# Editing a nanobody against YazB

The target was the HTH-type transcriptional regulator YazB from Bacillales.

Target sequence: MEKFDLAPRIRAFRKLKGYTQTELAEKMGVSVSIIGAIERGTRHADAKTLNRIAEVLGLDPDEIGTPGSARKEWNS

Starting nanobody (the binder), numbered sequentially like the target: QVQLAESGGGLVQPGGSLRLSCSASGGFSSLLLVGWYRQAPGKQRELVASILLISGSKTNYADSVKGRFTISRDNVEKRVYLEMNNLKPEDTAVYYCNALTDRGSYWGQGTQVTVSS

All structures and binding outcomes here were computed, and none was checked by experiment.

## Step 1: leucine 31 to tryptophan, leucine 33 to threonine, leucine 100 to isoleucine

In the binder's CDR1, Leu31 touched the target's Trp74 and Asn75, while Leu33 lay against Lys15 and Leu16. In CDR3, Leu100 met the target's Arg11, Ala12 and Lys15. Predicted binding was much weaker, so the starting design remained the template. No reliable pose emerged to explain the loss.

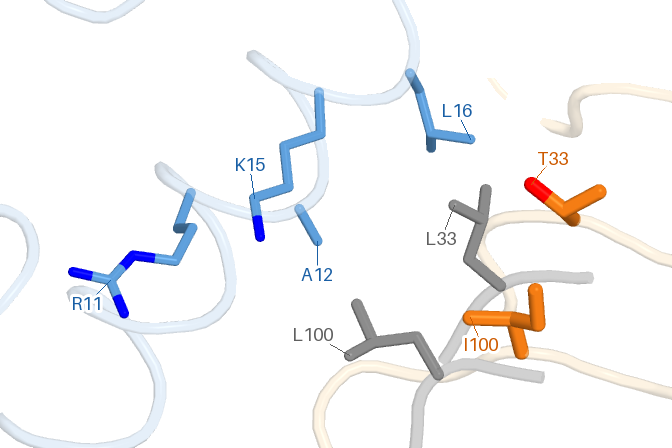
Leucine 100 to isoleucine and leucine 33 to threonine near the target's Arg11, Ala12, Lys15 and Leu16, with old side chains gray, new ones orange and target residues blue. In every panel, a dashed line is a polar contact in that particular model; some don't hold up in repeat predictions, and the text doesn't count them.

## Step 2: serine 55 to glycine

Ser55, in CDR2, hydrogen-bonded to the target's Arg9. The edit was predicted to improve binding and entered the template. Glycine made no lasting contact, so the gain may have come from backbone freedom that let the loop settle.

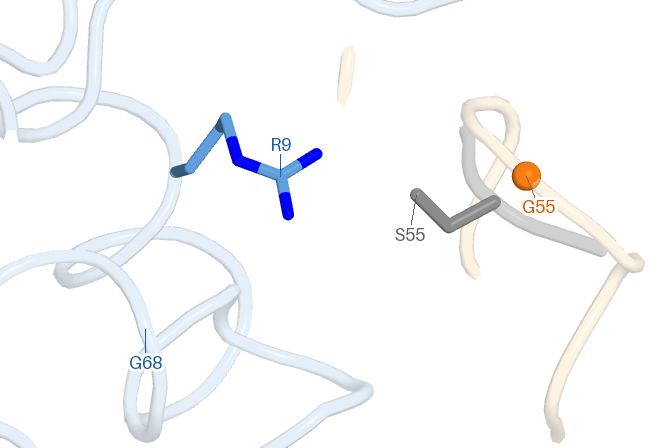
Serine 55 to glycine, with the target's Arg9 and Gly68.

## Step 3: leucine 31 to tryptophan, leucine 33 to threonine, leucine 100 to phenylalanine

Leu31 now lacked a steady partner, while Leu33 and Leu100 still flanked the target's Lys15. Predicted affinity fell sharply, and the edits were dropped. The pose was again uncertain. Tryptophan and threonine, shared with step 1, were suspects, but neither was tested alone.

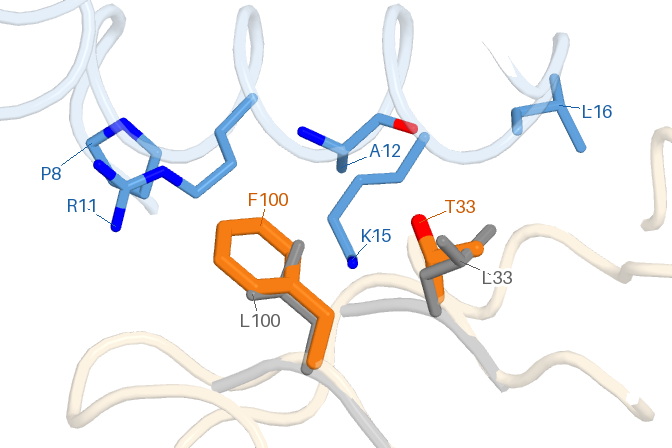
Leucine 100 to phenylalanine and leucine 33 to threonine, overlaid on the template's pose near the target's Ala12 and Lys15.

## Step 4: leucine 31 to phenylalanine, lysine 58 to isoleucine, serine 105 to aspartate

Lys58, in CDR2, touched the target's Leu16 and Leu59 and formed a salt bridge with Glu63. Leu31 and CDR3's Ser105 had no regular partners. Predicted binding was stronger, and all three edits were kept.

Phe31 met the target's Trp74 and hydrogen-bonded through its backbone to Asn75. Ile58 rested on Leu16, and Asp105 formed a salt bridge with Lys15. Together, these probably outweighed the lost charge pair.

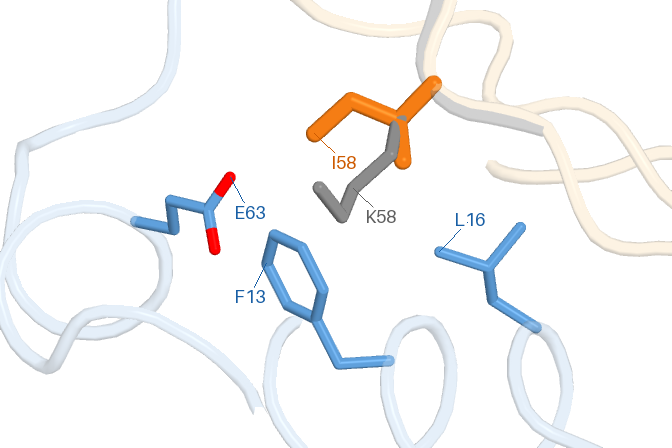
Lysine 58 to isoleucine, with the old binder overlaid on the new pose near the target's Phe13, Leu16 and Glu63.

## Step 5: phenylalanine 31 to glutamine, leucine 53 to valine

Phe31 and CDR2's Leu53 both leaned on the target's Trp74. The variant was predicted to bind worse and was set aside. Val53 still reached that ring, but Gln31 and the binder's framework residues Asn75 and Lys78 lost contacts there, suggesting a loosened patch.

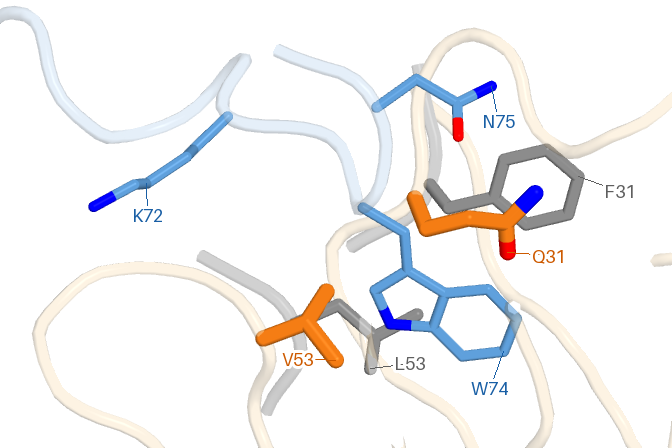
Phenylalanine 31 to glutamine and leucine 53 to valine, with the target's Lys72, Trp74 and Asn75.

## Step 6: phenylalanine 31 to aspartate, isoleucine 51 to arginine, leucine 53 to aspartate, aspartate 105 to glutamate

Phe31 and Leu53 covered the target's Trp74, CDR2's Ile51 grazed Leu16, and Asp105 paired with Lys15. Predicted binding was greatly reduced, leaving the template unchanged.

The binder shifted. Glu105 kept the salt bridge and Arg51 stayed marginal, but Asp31 moved to the target's Arg71 and Asp53 lost contact. Carboxylates were probably poor substitutes for nonpolar groups beside a tryptophan.

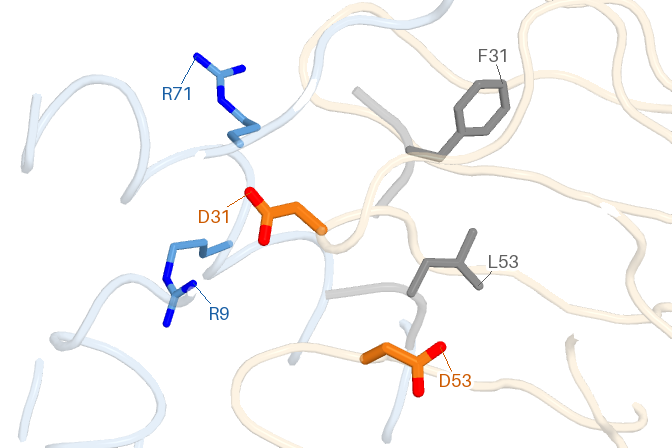
Phenylalanine 31 and leucine 53 to aspartate, with the old binder overlaid on the new pose near the target's Arg9 and Arg71.

## Step 7: isoleucine 51 to methionine

Ile51 only brushed the target's Leu16. Predicted binding was essentially unchanged, and isoleucine stayed. Methionine was just as peripheral, which may explain the indifference despite new contacts elsewhere.

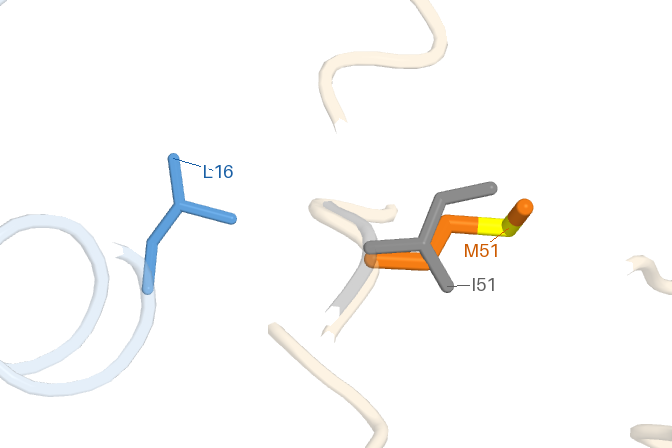
Isoleucine 51 to methionine, with the target's Leu16.

## Step 8: serine 30 to arginine, serine 50 to asparagine, leucine 53 to alanine, aspartate 105 to tryptophan

CDR2's Ser50 hydrogen-bonded to the backbone of the target's Leu16. CDR1's Ser30 skimmed Asn75, Leu53 touched Trp74, and Asp105 paired with Lys15. The edits were predicted to impair binding severely and were discarded. No dependable pose remained, though tryptophan could not have preserved the salt bridge.

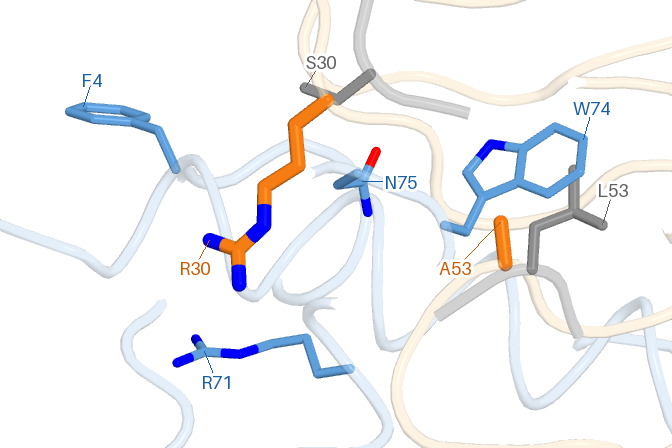
Serine 30 to arginine and leucine 53 to alanine, with the target's Phe4, Arg71, Trp74 and Asn75.

## Step 9: serine 29 to aspartate, isoleucine 54 to phenylalanine

CDR1's Ser29 and CDR2's Ile54 made glancing contact with the target's Asn75, and Ile54 also with Arg9. Predicted affinity rose, giving a new template.

Phe54 nestled against the target's Phe4, Arg9, Ala12 and Phe13, and CDR3's Asn98 gained a hydrogen bond to Lys15. Since Asp29 stayed peripheral, the likelier cause was the ring filling a largely nonpolar patch, although the edits were not separated.

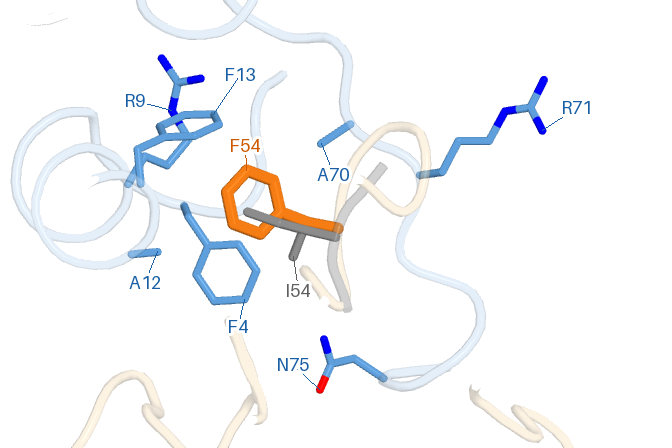
Isoleucine 54 to phenylalanine, with the target's Phe4, Arg9, Ala12 and Phe13.

## Step 10: serine 50 to arginine

Ser50 touched the target's Leu16 and hydrogen-bonded to its backbone. Predicted binding was weaker, so serine stayed. Arginine bonded to the Lys15 backbone instead, the pose moved, and the binder's Leu32 lost the target's Phe4 and Ala12. The longer side chain probably did not fit.

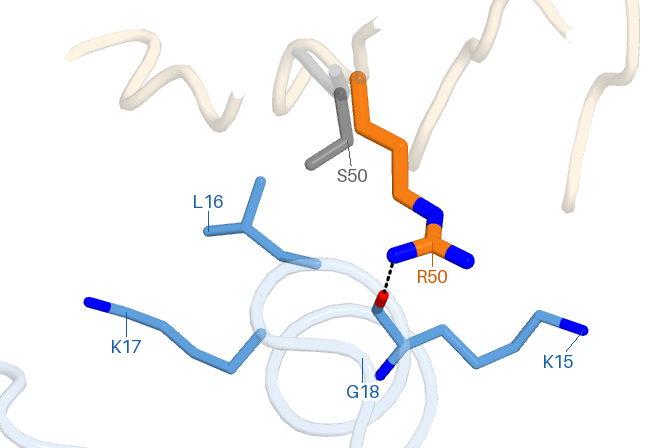
Serine 50 to arginine, with the target's Lys15, Leu16, Lys17 and Gly18.

## Step 11: leucine 52 to arginine, phenylalanine 54 to isoleucine

CDR2's Leu52 sat on the target's Ala12, Phe13 and Leu16, beside Phe54's patch. The variant was predicted to bind far worse and was not kept. Its pose was unresolved, but placing a charge on a nonpolar surface while removing a ring was plausibly costly.

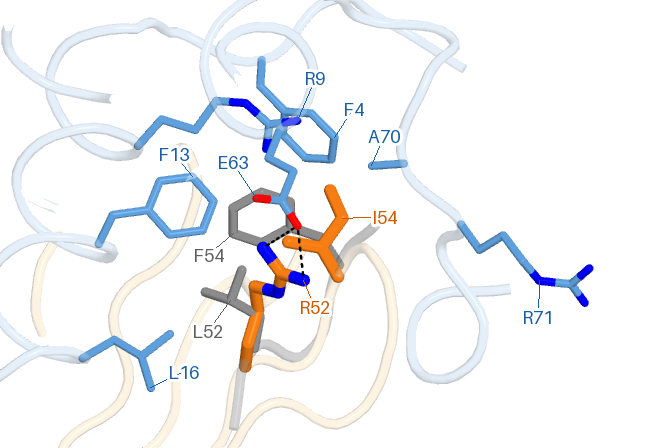
Leucine 52 to arginine and phenylalanine 54 to isoleucine, with the target's Phe4, Arg9, Phe13 and Leu16.

## Step 12: leucine 33 to arginine, phenylalanine 54 to isoleucine

Leu33 contacted the target's Ala12, Lys15 and Leu16, while Phe54 spanned Phe4, Arg9, Ala12 and Phe13. Predicted affinity fell steeply, and the template stood. No trustworthy pose was found. Repulsion from Lys15 may have compounded the loss of the ring.

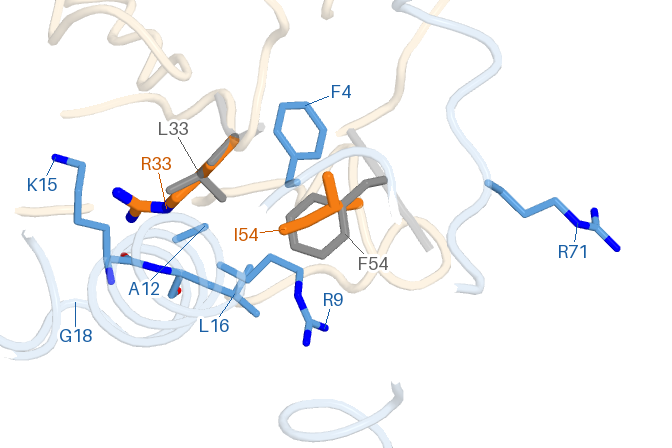
Leucine 33 to arginine and phenylalanine 54 to isoleucine, overlaid on the template's pose near the target's Phe4, Ala12, Lys15 and Leu16.

## Step 13: leucine 52 to tyrosine, phenylalanine 54 to glutamate, glycine 55 to alanine, leucine 100 to isoleucine

Leu52, Phe54 and Leu100 surrounded the target's Ala12, while Gly55 grazed Arg71. Predicted binding was greatly reduced, and nothing was carried forward.

Tyr52 kept leucine's partners, Ala55 had none, and Ile100 lost the target's Arg11. Glu54 formed a salt bridge with Arg9, which apparently could not compensate for the lost packing.

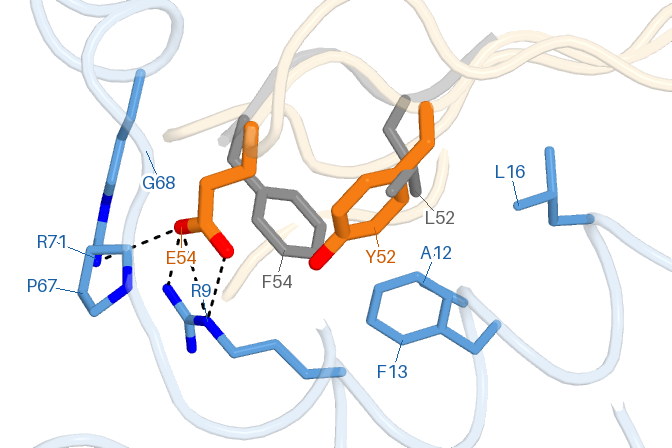
Leucine 52 to tyrosine and phenylalanine 54 to glutamate, with the target's Arg9, Ala12, Phe13 and Leu16.

## Step 14: serine 30 to asparagine, leucine 33 to valine, threonine 101 to aspartate, aspartate 102 to serine

Ser30 rested on the target's Phe4, and Leu33 on Ala12, Lys15 and Leu16. In CDR3, Thr101 had no steady partner and Asp102 brushed Phe4. Predicted binding was improved, and this variant became the template.

Val33 retained the target's Ala12 and Leu16, while the other new residues touched little or nothing. Asp105 drew closer to Lys15, perhaps given room by valine, and contacts with Trp74 and Asn75 were lost. These changes did not clearly explain the gain.

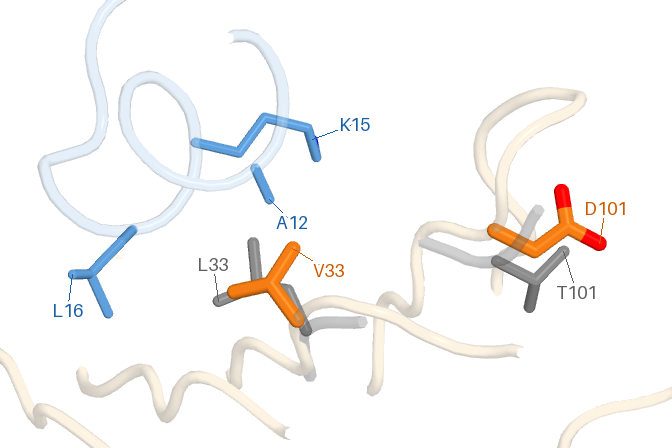
Leucine 33 to valine and threonine 101 to aspartate, with the target's Ala12, Lys15 and Leu16.

## Step 15: serine 50 to leucine

Ser50 still hydrogen-bonded to the backbone of the target's Leu16. The edit was predicted to impair binding and was dropped. Leucine touched Lys15 and Leu16 but could not make that bond, and the binder's Val33 lost Leu16. As with arginine, extra bulk probably crowded the site.

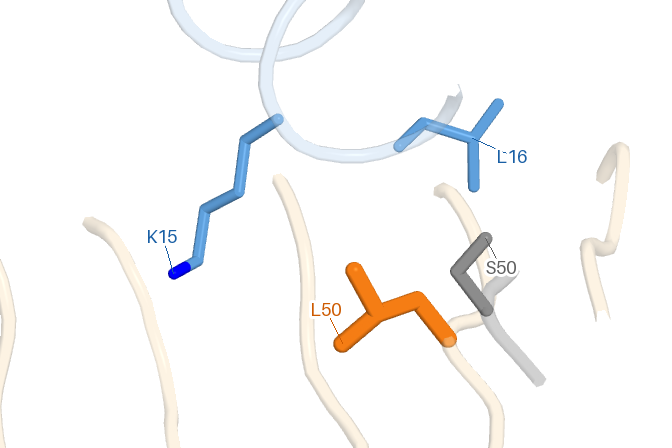
Serine 50 to leucine, with the target's Lys15 and Leu16.

## Step 16: leucine 32 to lysine, leucine 52 to glycine, glycine 55 to tyrosine, asparagine 98 to aspartate

CDR1's Leu32 covered the target's Phe4, Pro8, Arg9 and Ala12, and Leu52 covered Ala12, Phe13 and Leu16. Gly55 was free of steady contacts, and Asn98 bonded to Lys15. Predicted binding was far weaker, so the template held. The pose was uncertain, but removing two central leucines probably stripped away important packing.

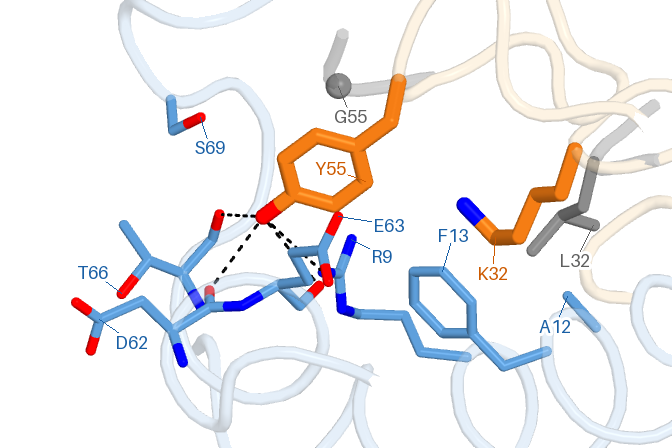
Leucine 32 to lysine and glycine 55 to tyrosine, with the target's Arg9, Ala12, Phe13 and Glu63.

## Step 17: phenylalanine 31 to leucine, leucine 53 to histidine, phenylalanine 54 to leucine, serine 102 to arginine

Phe31 skimmed the target's Phe4, Ser102 skimmed Pro8, and Leu53 had no steady contact. Phe54 still filled its patch. Predicted affinity fell heavily, and the edits were discarded.

In a shifted pose, Leu31 and His53 found no partners, Leu54 kept only the target's Arg9, and Leu32 lost most of its contacts. A salt bridge from Arg102 to the target's Asp5 seemingly could not offset this.

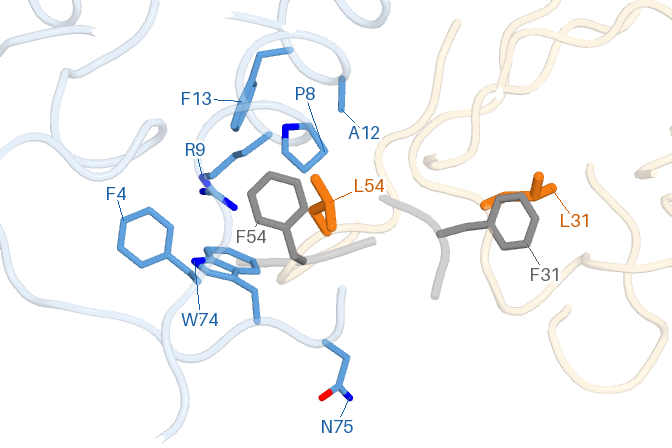
Phenylalanines 31 and 54 to leucine, with the target's Phe4, Arg9, Ala12, Phe13 and Trp74.

## The final design

The best design came from step 14 and combined the edits of steps 2, 4, 9 and 14. It was predicted to bind far better than the start, with a confidently modelled interface.

Final sequence: QVQLAESGGGLVQPGGSLRLSCSASGGFDNFLVVGWYRQAPGKQRELVASILLFGGSITNYADSVKGRFTISRDNVEKRVYLEMNNLKPEDTAVYYCNALDSRGDYWGQGTQVTVSS

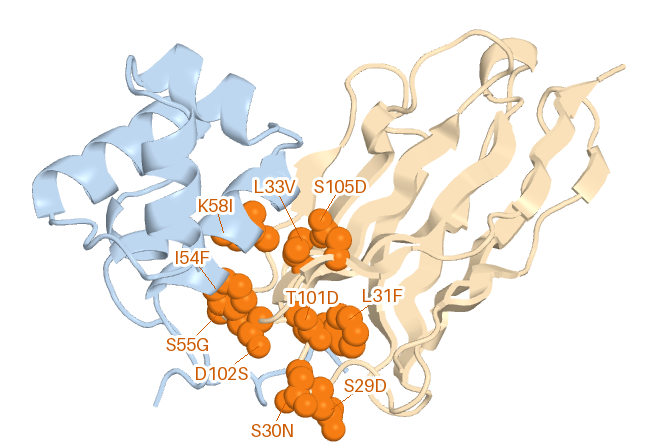
The final complex, with the target pale blue, the binder pale orange and side chains that differ from the start as orange spheres.

## What YazB wants from a binder

The predictions favored nonpolar cover over the target's helical face from Pro8 to Leu16, plus nearby Phe4. The binder's Leu32, Val33, Leu52, Ile58 and Leu100 supplied this, along with an aromatic ring at position 54. Contacts with the target's Trp74 proved dispensable.

The favored polar contacts were hydrogen bonds from the binder's Ser50 and framework Asn60 to the target's Leu16 backbone, and Asn98 and Asp105 engaging Lys15. Single edits supported small residues at two positions: serine at 50 and glycine at 55.

The predictions disfavored bulk at position 50. They also argued against charges at 32, 33, 52 or 54 and against losing Phe54, even when a salt bridge was gained, though these warnings rested on combined edits.